# Engineering a nanobody against a TRAM domain-containing protein

The target is a TRAM domain-containing protein from Verrucomicrobiota, and the sequence used here may represent just one of its domains. Its binding site consists mostly of strands, together with a few loop residues.

Target sequence: MQRPKVDDQLTLLTDTGKAEALCAEVLDDPAVEDGIILKVLARGSFERGQQCWIEDEDGSKIGATVKGVEPKQTIDTEVTLSAVLPSE

The binder is a 120-residue nanobody, numbered sequentially along its chain rather than by an antibody scheme.

Starting nanobody: QVQLVESGGGLVQAGGSLRLSCAASGSTFNIYVMGWYRQAPGKQREVVATSLSGLPPTYADSVKGRFTISRDNDKNTVDLQMNNLKPEDTADYYCRALKDTGPLSTADYWGQGTQVTVSS

Structure prediction before any mutation:
């Protein structure tokens, strides 16, 4: 999977199902080689420590861990994810 | 079109161990989650442990270090090894599978459950 960009439409595959996610921010994780931190806006229930797949429009996937969950004014939730991009 | 059958429940003394097993049959391709849930009398069903294919398993805080989930893809089974059991682990334990059925679409399957009773 290629590095996500702001405004990319992603899908989170979690243990409760699939959720649409809008990419709001992408940062490098300085502690992890090829590591990224994503902030996404998504609907649903999320928990810190949860494992998920992040899937792009092409169906490519990377593994991620939920690092933060911030409910917003609406039913959207800001979810912070850590992931490692493929080195190739 | 997926059937899940749990086994291994029973009565055990506090501090003891049990191994639960769940066998999946039918159209098991595209199952990406298998997991264990439990429901104690008068409480809501809660997650115990989940395994997303290709990712590390996750555990409820109350069972971390005591319970281990494992999958056998050749047998289409998921097991829950429960050690150092406590009376608060008493519940009906349910196997669950989540199948990927397309864009933003999944199908959810549950077993009938197996009872675990932990006496003090």
């Amino acid at each position: 999977m290629q590095r996500p960009k702001v405004d990319d439409q992603l899908t989170l595959l979690t243990d409760t199902g699939k959720a649409e996610a809008l990419c709001a921010e992408v940062l490098d994780d300085p502690a992890v080689e090829d590591g990224i931190i994503l902030k996404v806006l998504a609907r649903g229930s999320f928990e810190r420590g949860q494992q998920c797949w992040i899937e792009d429009e092409d169906g490519s996937k990377i593994g991620a861990t939920v690092k933060g969950v911030e409910p917003k004014q609406t039913i959207d939730t800001e979810v912070t994810l850590s992931a490692v991009l493929p080195s190739e | 079109q997926v059937q899940l059958v749990e086994s291994g429940g029973g009565l055990v003394q506090a501090g003891g161990s049990l191994r639960l097993s769940c066998a999946a049959s039918g159209s098991t391709f595209n199952i990406y989650v298998m997991g264990w849930y439990r429901q104690a009398p008068g409480k809501q069903r809660e997650v115990v442990a989940t395994s997303l294919s290709g990712l590390p398993p996750t555990y409820a805080d109350s069972v971390k270090g005591r319970f281990t989930i494992s999958r056998d893809n050749d047998k289409n089974t998921v097991d829950l090894q429960m050690n150092n059991l406590k009376p608060e682990d008493t519940a009906d334990y349910y196997c669950r599978a989540l199948k990927d059925t397309g864009p933003l679409s999944t199908a959810d399957y549950w077993g009938q459950g197996t009872q675990v009773t932990v006496s003090s």

All structures and binding effects described here are computed, and none has been measured. Each mutant is made from and compared with the parent, the best design up to that point, and its mutations are carried forward only if it becomes the new parent.

## 1. Y32E

When Y32E is introduced, the predicted complex is about as tight as before. Tyr32, in the binder's CDR1, rests against target Leu13 and hydrogen-bonds to the backbone of target Thr14. Glutamate keeps the Leu13 contact but not the hydrogen bond. Elsewhere, binder Thr50 loses its hydrogen bond to target Asp15, and binder Leu98 its packing against target Thr16. The contacts do not explain why these losses cost so little. The parent is retained.

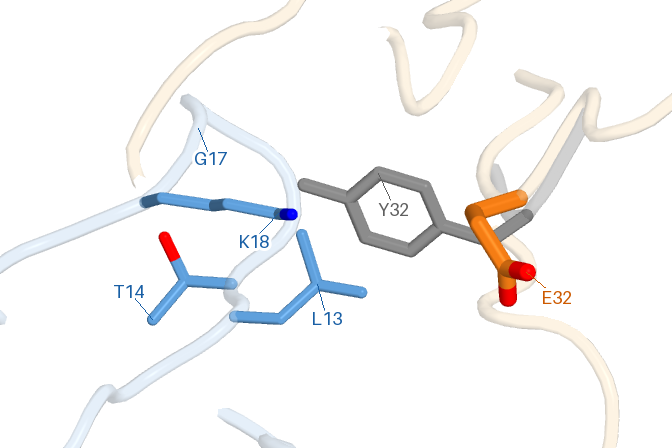
Y32E beside target Leu13, Thr14, Gly17 and Lys18, with the old side chain gray, the new one orange and target residues blue. These views use one predicted model apiece and draw its polar contacts as dashes; the discussion ignores those that don't recur across predictions.

## 2. L98Q

With L98Q in place, the target is predicted to be engaged far worse than by the parent. Leu98, in CDR3, lies against target Thr16, whose methyl group suits a nonpolar neighbor. The mutant cannot be placed reliably on the target, so its contacts are unknown. Glutamine may be a poor match for the shape and chemistry of this spot.

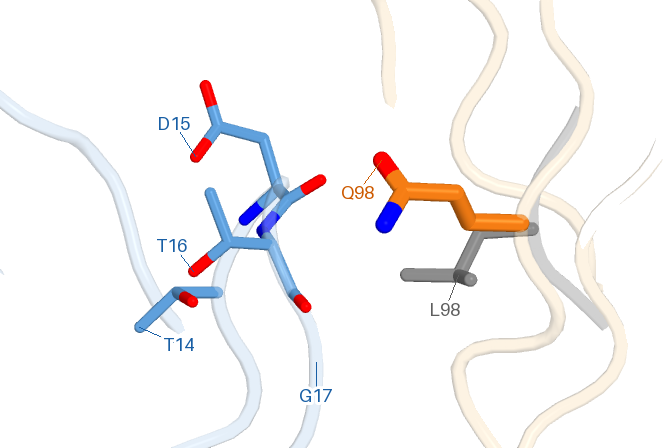
L98Q overlaid on the parent's pose, near target Thr14, Asp15, Thr16 and Gly17.

## 3. G102F

G102F greatly weakens predicted binding. Gly102, in CDR3, makes a backbone hydrogen bond to target Lys18, whereas the mutant yields no trustworthy complex. Glycine allows close approach and unusual backbone angles, and an aromatic ring could interfere with either.

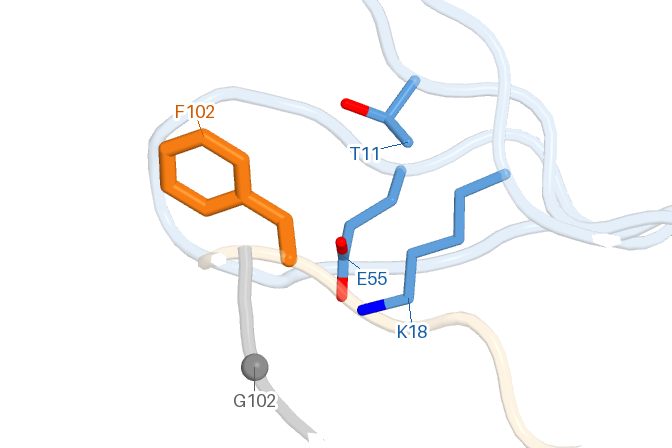
G102F superimposed on the parent's pose, with target Thr11, Lys18 and Glu55.

## 4. L104S

The L104S mutant is modelled as a weaker binder than its parent. Leu104, in CDR3, leans on target Glu20, while serine only grazes target Lys18 and Glu20. Even a charged residue such as glutamate offers methylene groups for packing, and serine is probably too short to cover them.

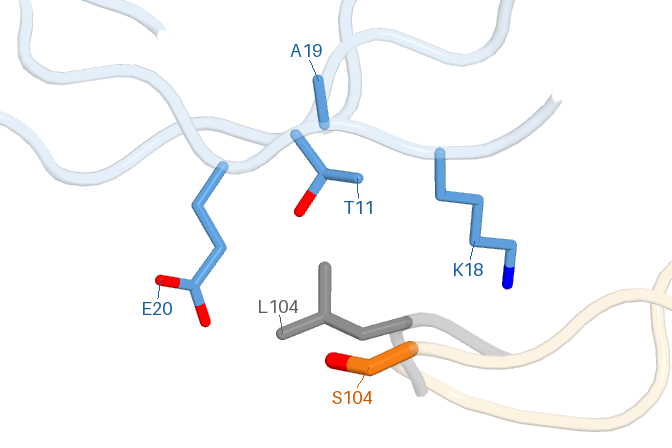
L104S with target Thr11, Lys18, Ala19 and Glu20.

## 5. G102K

Upon mutation G102K, the complex is predicted to form far less readily. The parent's backbone hydrogen bond to target Lys18 cannot be assessed in the mutant, which has no dependable binding mode. Charge repulsion may contribute, but uncharged phenylalanine fares badly too, so the simpler inference is that this position needs glycine's small size or flexibility.

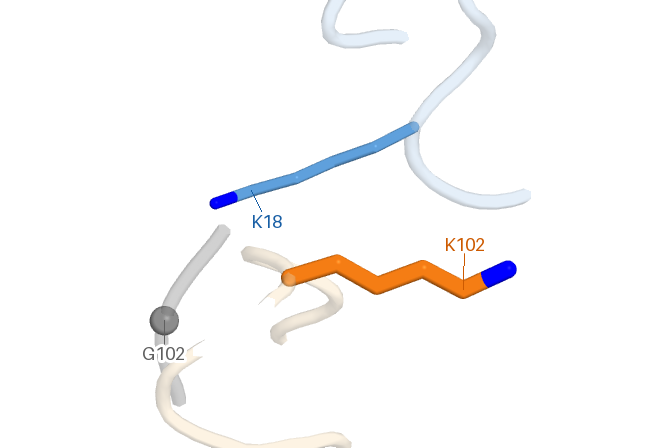
G102K placed on the parent's pose, next to target Lys18.

## 6. Y32Q/L52A

The Y32Q/L52A change severely hurts computed binding. In the parent, Tyr32 meets target Leu13 and Thr14, and Leu52 of CDR2 sits against target Thr14 and Asp15. No convincing arrangement emerges for the double mutant. Since position 32 tolerates glutamate, the nonpolar bulk lost at position 52 is a plausible cause, but neither mutation is tested alone.

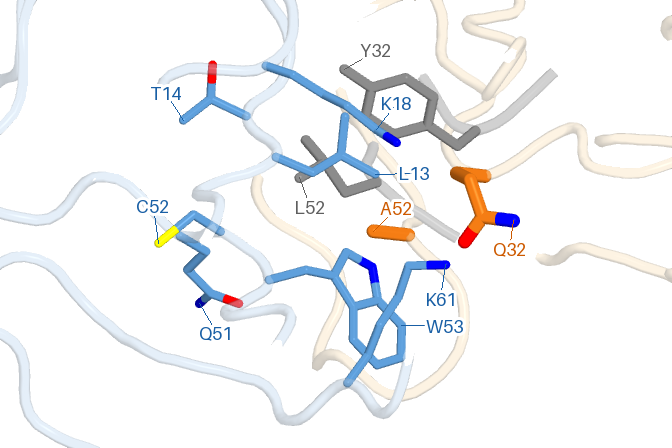
Y32Q/L52A with target Leu13, Thr14, Lys18, Gln51, Cys52, Trp53 and Lys61.

## 7. D100E

When D100E is introduced, the predicted complex is much weaker. Asp100, in CDR3, forms a salt bridge with target Lys18. Glutamate preserves the charge and adds only a methylene group, yet the mutant's position on the target becomes uncertain. This suggests that the salt bridge, or the loop presenting it, depends on aspartate's exact reach.

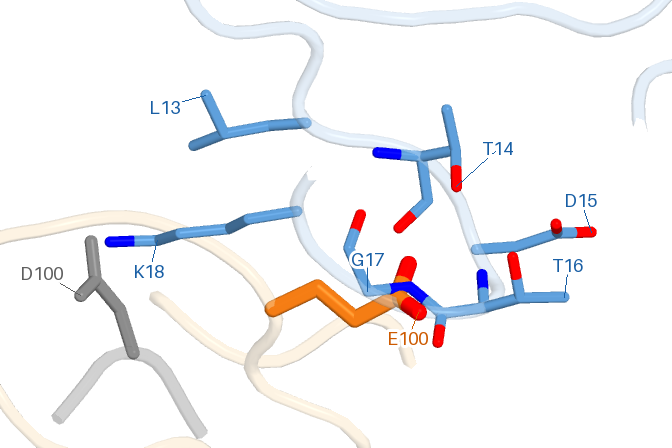
D100E laid onto the parent's pose, beside the target segment from Leu13 to Lys18.

## 8. D100I

With D100I in place, the target is expected to be engaged far more poorly than by the parent. Isoleucine has no charge to pair with target Lys18, and the model settles on no reliable complex. Nonpolar bulk apparently cannot stand in for the short acidic side chain.

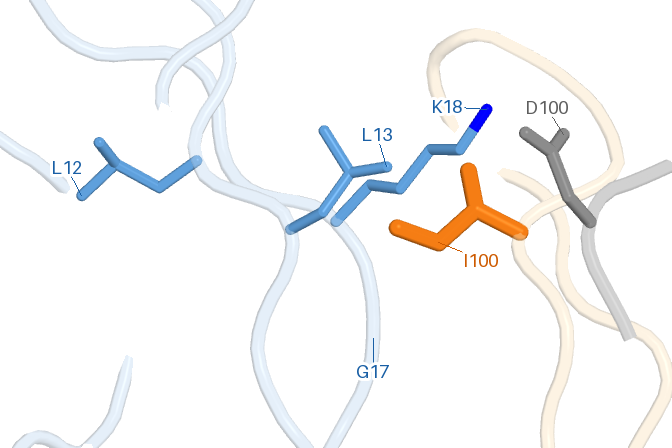
D100I overlaid on the parent's pose, with target Leu12, Leu13, Gly17 and Lys18.

## 9. L52E/S105Y

L52E/S105Y sharply weakens predicted binding, leaving no credible binding mode. In the parent, Leu52 contacts target Thr14 and Asp15, while Ser105 of CDR3 only brushes target Lys18. Glutamate would bring a negative charge close to Asp15, and tyrosine could crowd the CDR3 contact. Either or both may be responsible.

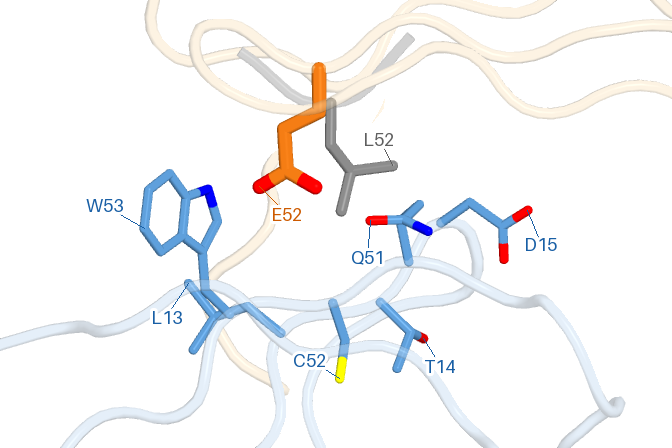
L52E from the double mutant, set on the parent's pose among target Leu13, Thr14, Asp15, Gln51, Cys52 and Trp53.

## 10. T58L/T106R

The T58L/T106R mutant is computed to be a far weaker binder than its parent. Thr58 of CDR2 rests against target Gln51, and Thr106 of CDR3 against target Lys18. The mutant cannot be positioned with confidence. Leucine removes a hydroxyl from polar surroundings, and arginine puts a positive charge beside a lysine, but the pair does not reveal which matters.

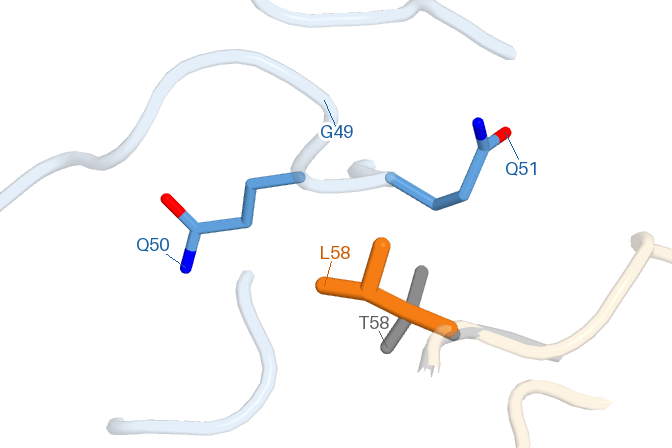
T58L from the double mutant, superimposed on the parent's pose near target Gly49, Gln50 and Gln51.

## 11. T58R

Upon mutation T58R, the complex is predicted to form more readily. Where threonine touches target Gln51, arginine lies along target Gln50 and forms salt bridges with target Asp15 and Glu47. Its long, positively charged side chain suits these acidic loop residues, which probably explains the gain.

The surrounding contacts also shift. Binder Leu52 trades target Asp15 for Trp53, binder Tyr32 loses its packing with target Leu13, and binder Arg96 loses its hydrogen bond to the Asp15 backbone. The T58R mutant becomes the parent.

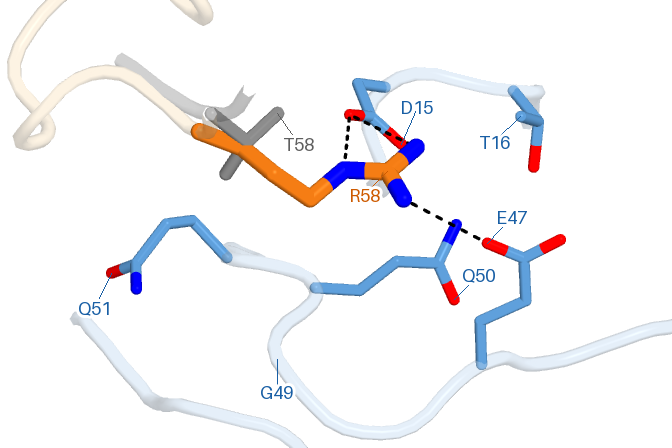
T58R with target Asp15, Thr16, Glu47, Gly49, Gln50 and Gln51.

## 12. V33N

The V33N change hurts predicted binding. Val33, in CDR1, sits against target Asp15. Asparagine keeps this contact and adds a hydrogen bond to the Asp15 backbone. The contacts alone therefore do not explain the loss, though stripping water from an amide may cost more than the new bond repays.

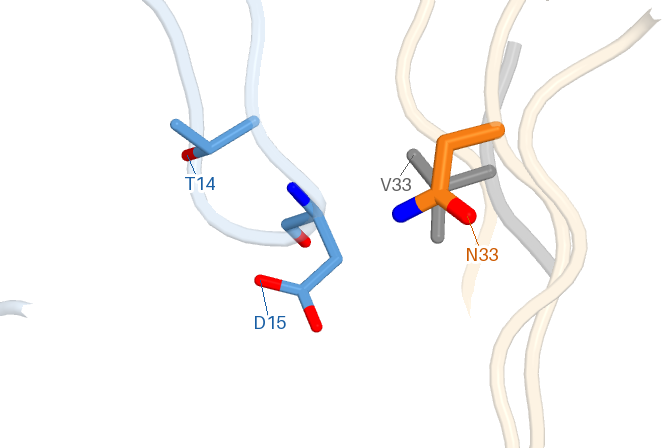
V33N beside target Thr14 and Asp15.

## 13. D100L

When D100L is introduced, the modelled complex is far weaker. Leucine resembles aspartate in outline but cannot form the salt bridge to target Lys18, and no reliable complex is found. Taken with the glutamate and isoleucine mutants, this suggests that both charge and length matter here.

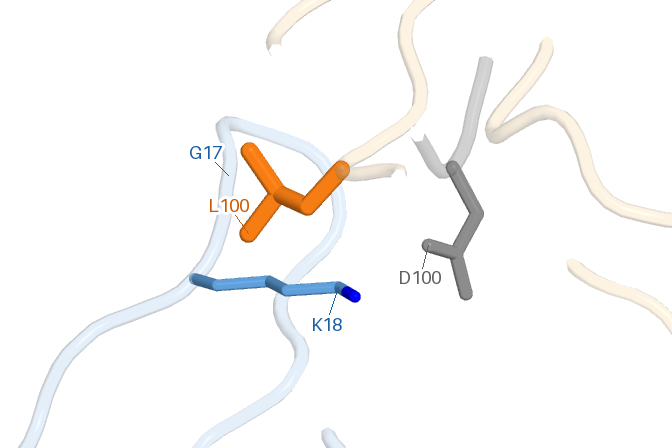
D100L placed on the parent's pose, near target Gly17 and Lys18.

## 14. L52I

With L52I in place, the target is predicted to be engaged better than by the parent. Leu52 touches target Thr14, Cys52 and Trp53, whereas isoleucine touches target Thr14, Asp15 and Gln51. Binder Tyr32 regains its packing with target Leu13, and binder Arg96 its hydrogen bond to the Asp15 backbone. Isoleucine has the same volume as leucine but branches nearer the backbone, which may let the neighboring loops seat better. This mutant, carrying L52I/T58R, becomes the parent.

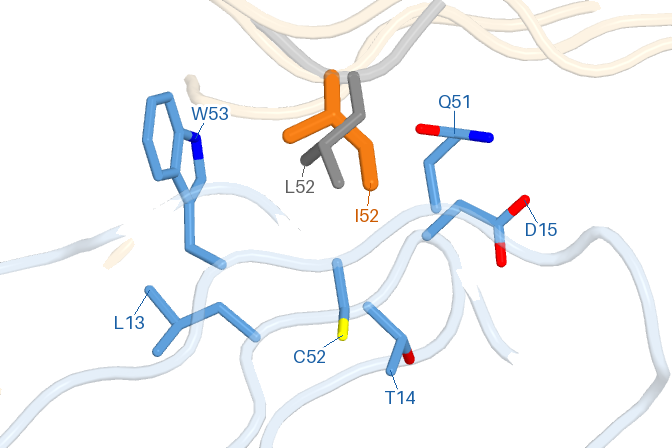
L52I among target Leu13, Thr14, Asp15, Gln51, Cys52 and Trp53.

## 15. Y32I/S53I

Y32I/S53I improves predicted binding. Ile32 keeps tyrosine's contact with target Leu13, a natural nonpolar partner, but gives up the hydrogen bond to the Thr14 backbone. In CDR2, Ile53 makes the same backbone hydrogen bond to target Trp53 as serine does. With no new contact, the source of the gain is unclear, and neither mutation can be credited alone. Both join the parent.

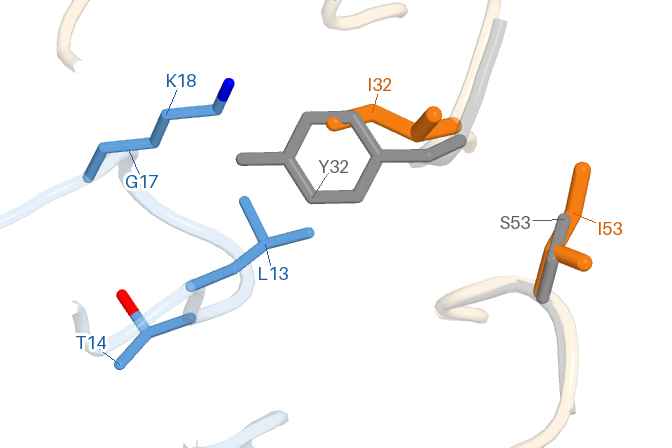
Y32I/S53I, shown with target Leu13, Thr14, Gly17 and Lys18.

## 16. L98V

The L98V mutant is predicted to be a much weaker binder than its parent. Leu98 now only skims the target from Thr14 to Gly17, and the shorter valine grazes Asp15 alone. Such light contacts hardly account for so large a loss. Because glutamine also fares badly, leucine may help to hold CDR3 in shape. The parent is retained.

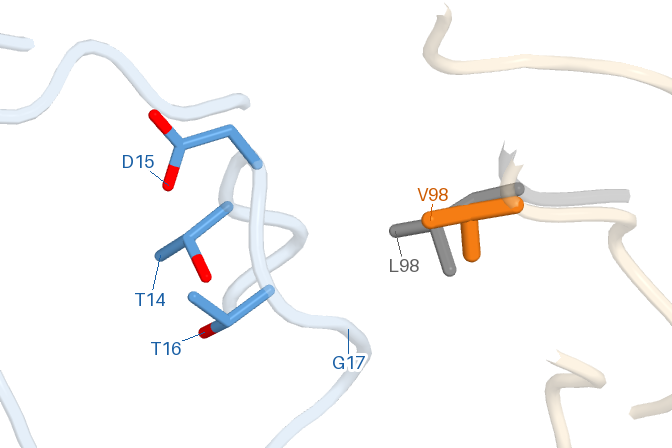
L98V near target Thr14, Asp15, Thr16 and Gly17.

## What the target asks of a binder

The best design carries Y32I/L52I/S53I/T58R. It is predicted to bind far better than the starting nanobody, with a confidently modelled interface.

Final nanobody: QVQLVESGGGLVQAGGSLRLSCAASGSTFNIIVMGWYRQAPGKQREVVATSIIGLPPRYADSVKGRFTISRDNDKNTVDLQMNNLKPEDTADYYCRALKDTGPLSTADYWGQGTQVTVSS

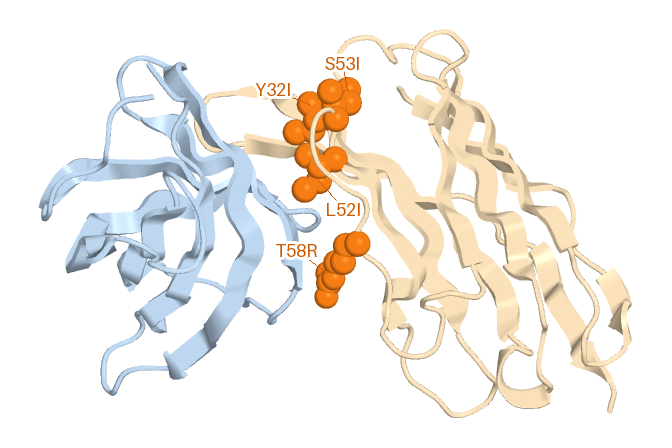
The final complex, with the target pale blue, the binder pale orange and the side chains that differ from the start as orange spheres.

The predictions favor a binder that surrounds target Asp15. Binder Arg58 bridges it and target Glu47, Thr50 and Arg96 supply hydrogen bonds, and the branched, nonpolar Val33 and Ile52 lie against it. Nearby, binder Leu55 covers target Gln51, Cys52 and Trp53, with Pro56 also touching Gln51. Isoleucines at binder positions 32 and 53 are favored as a pair, the first meeting target Leu13 and the second bonding to Trp53 through its backbone.

Around target Lys18, the predictions favor the original CDR3: a short acid at 100, glycine at 102, leucine at 104 against target Glu20, and leucine at 98 despite its light contact. They disfavor lengthening or neutralizing Asp100, adding bulk at 102, shortening Leu98 or Leu104, and placing an amide at 33 or 98. Alanine or glutamate at 52 and arginine at 106 are also suspect, although each is seen only alongside another mutation.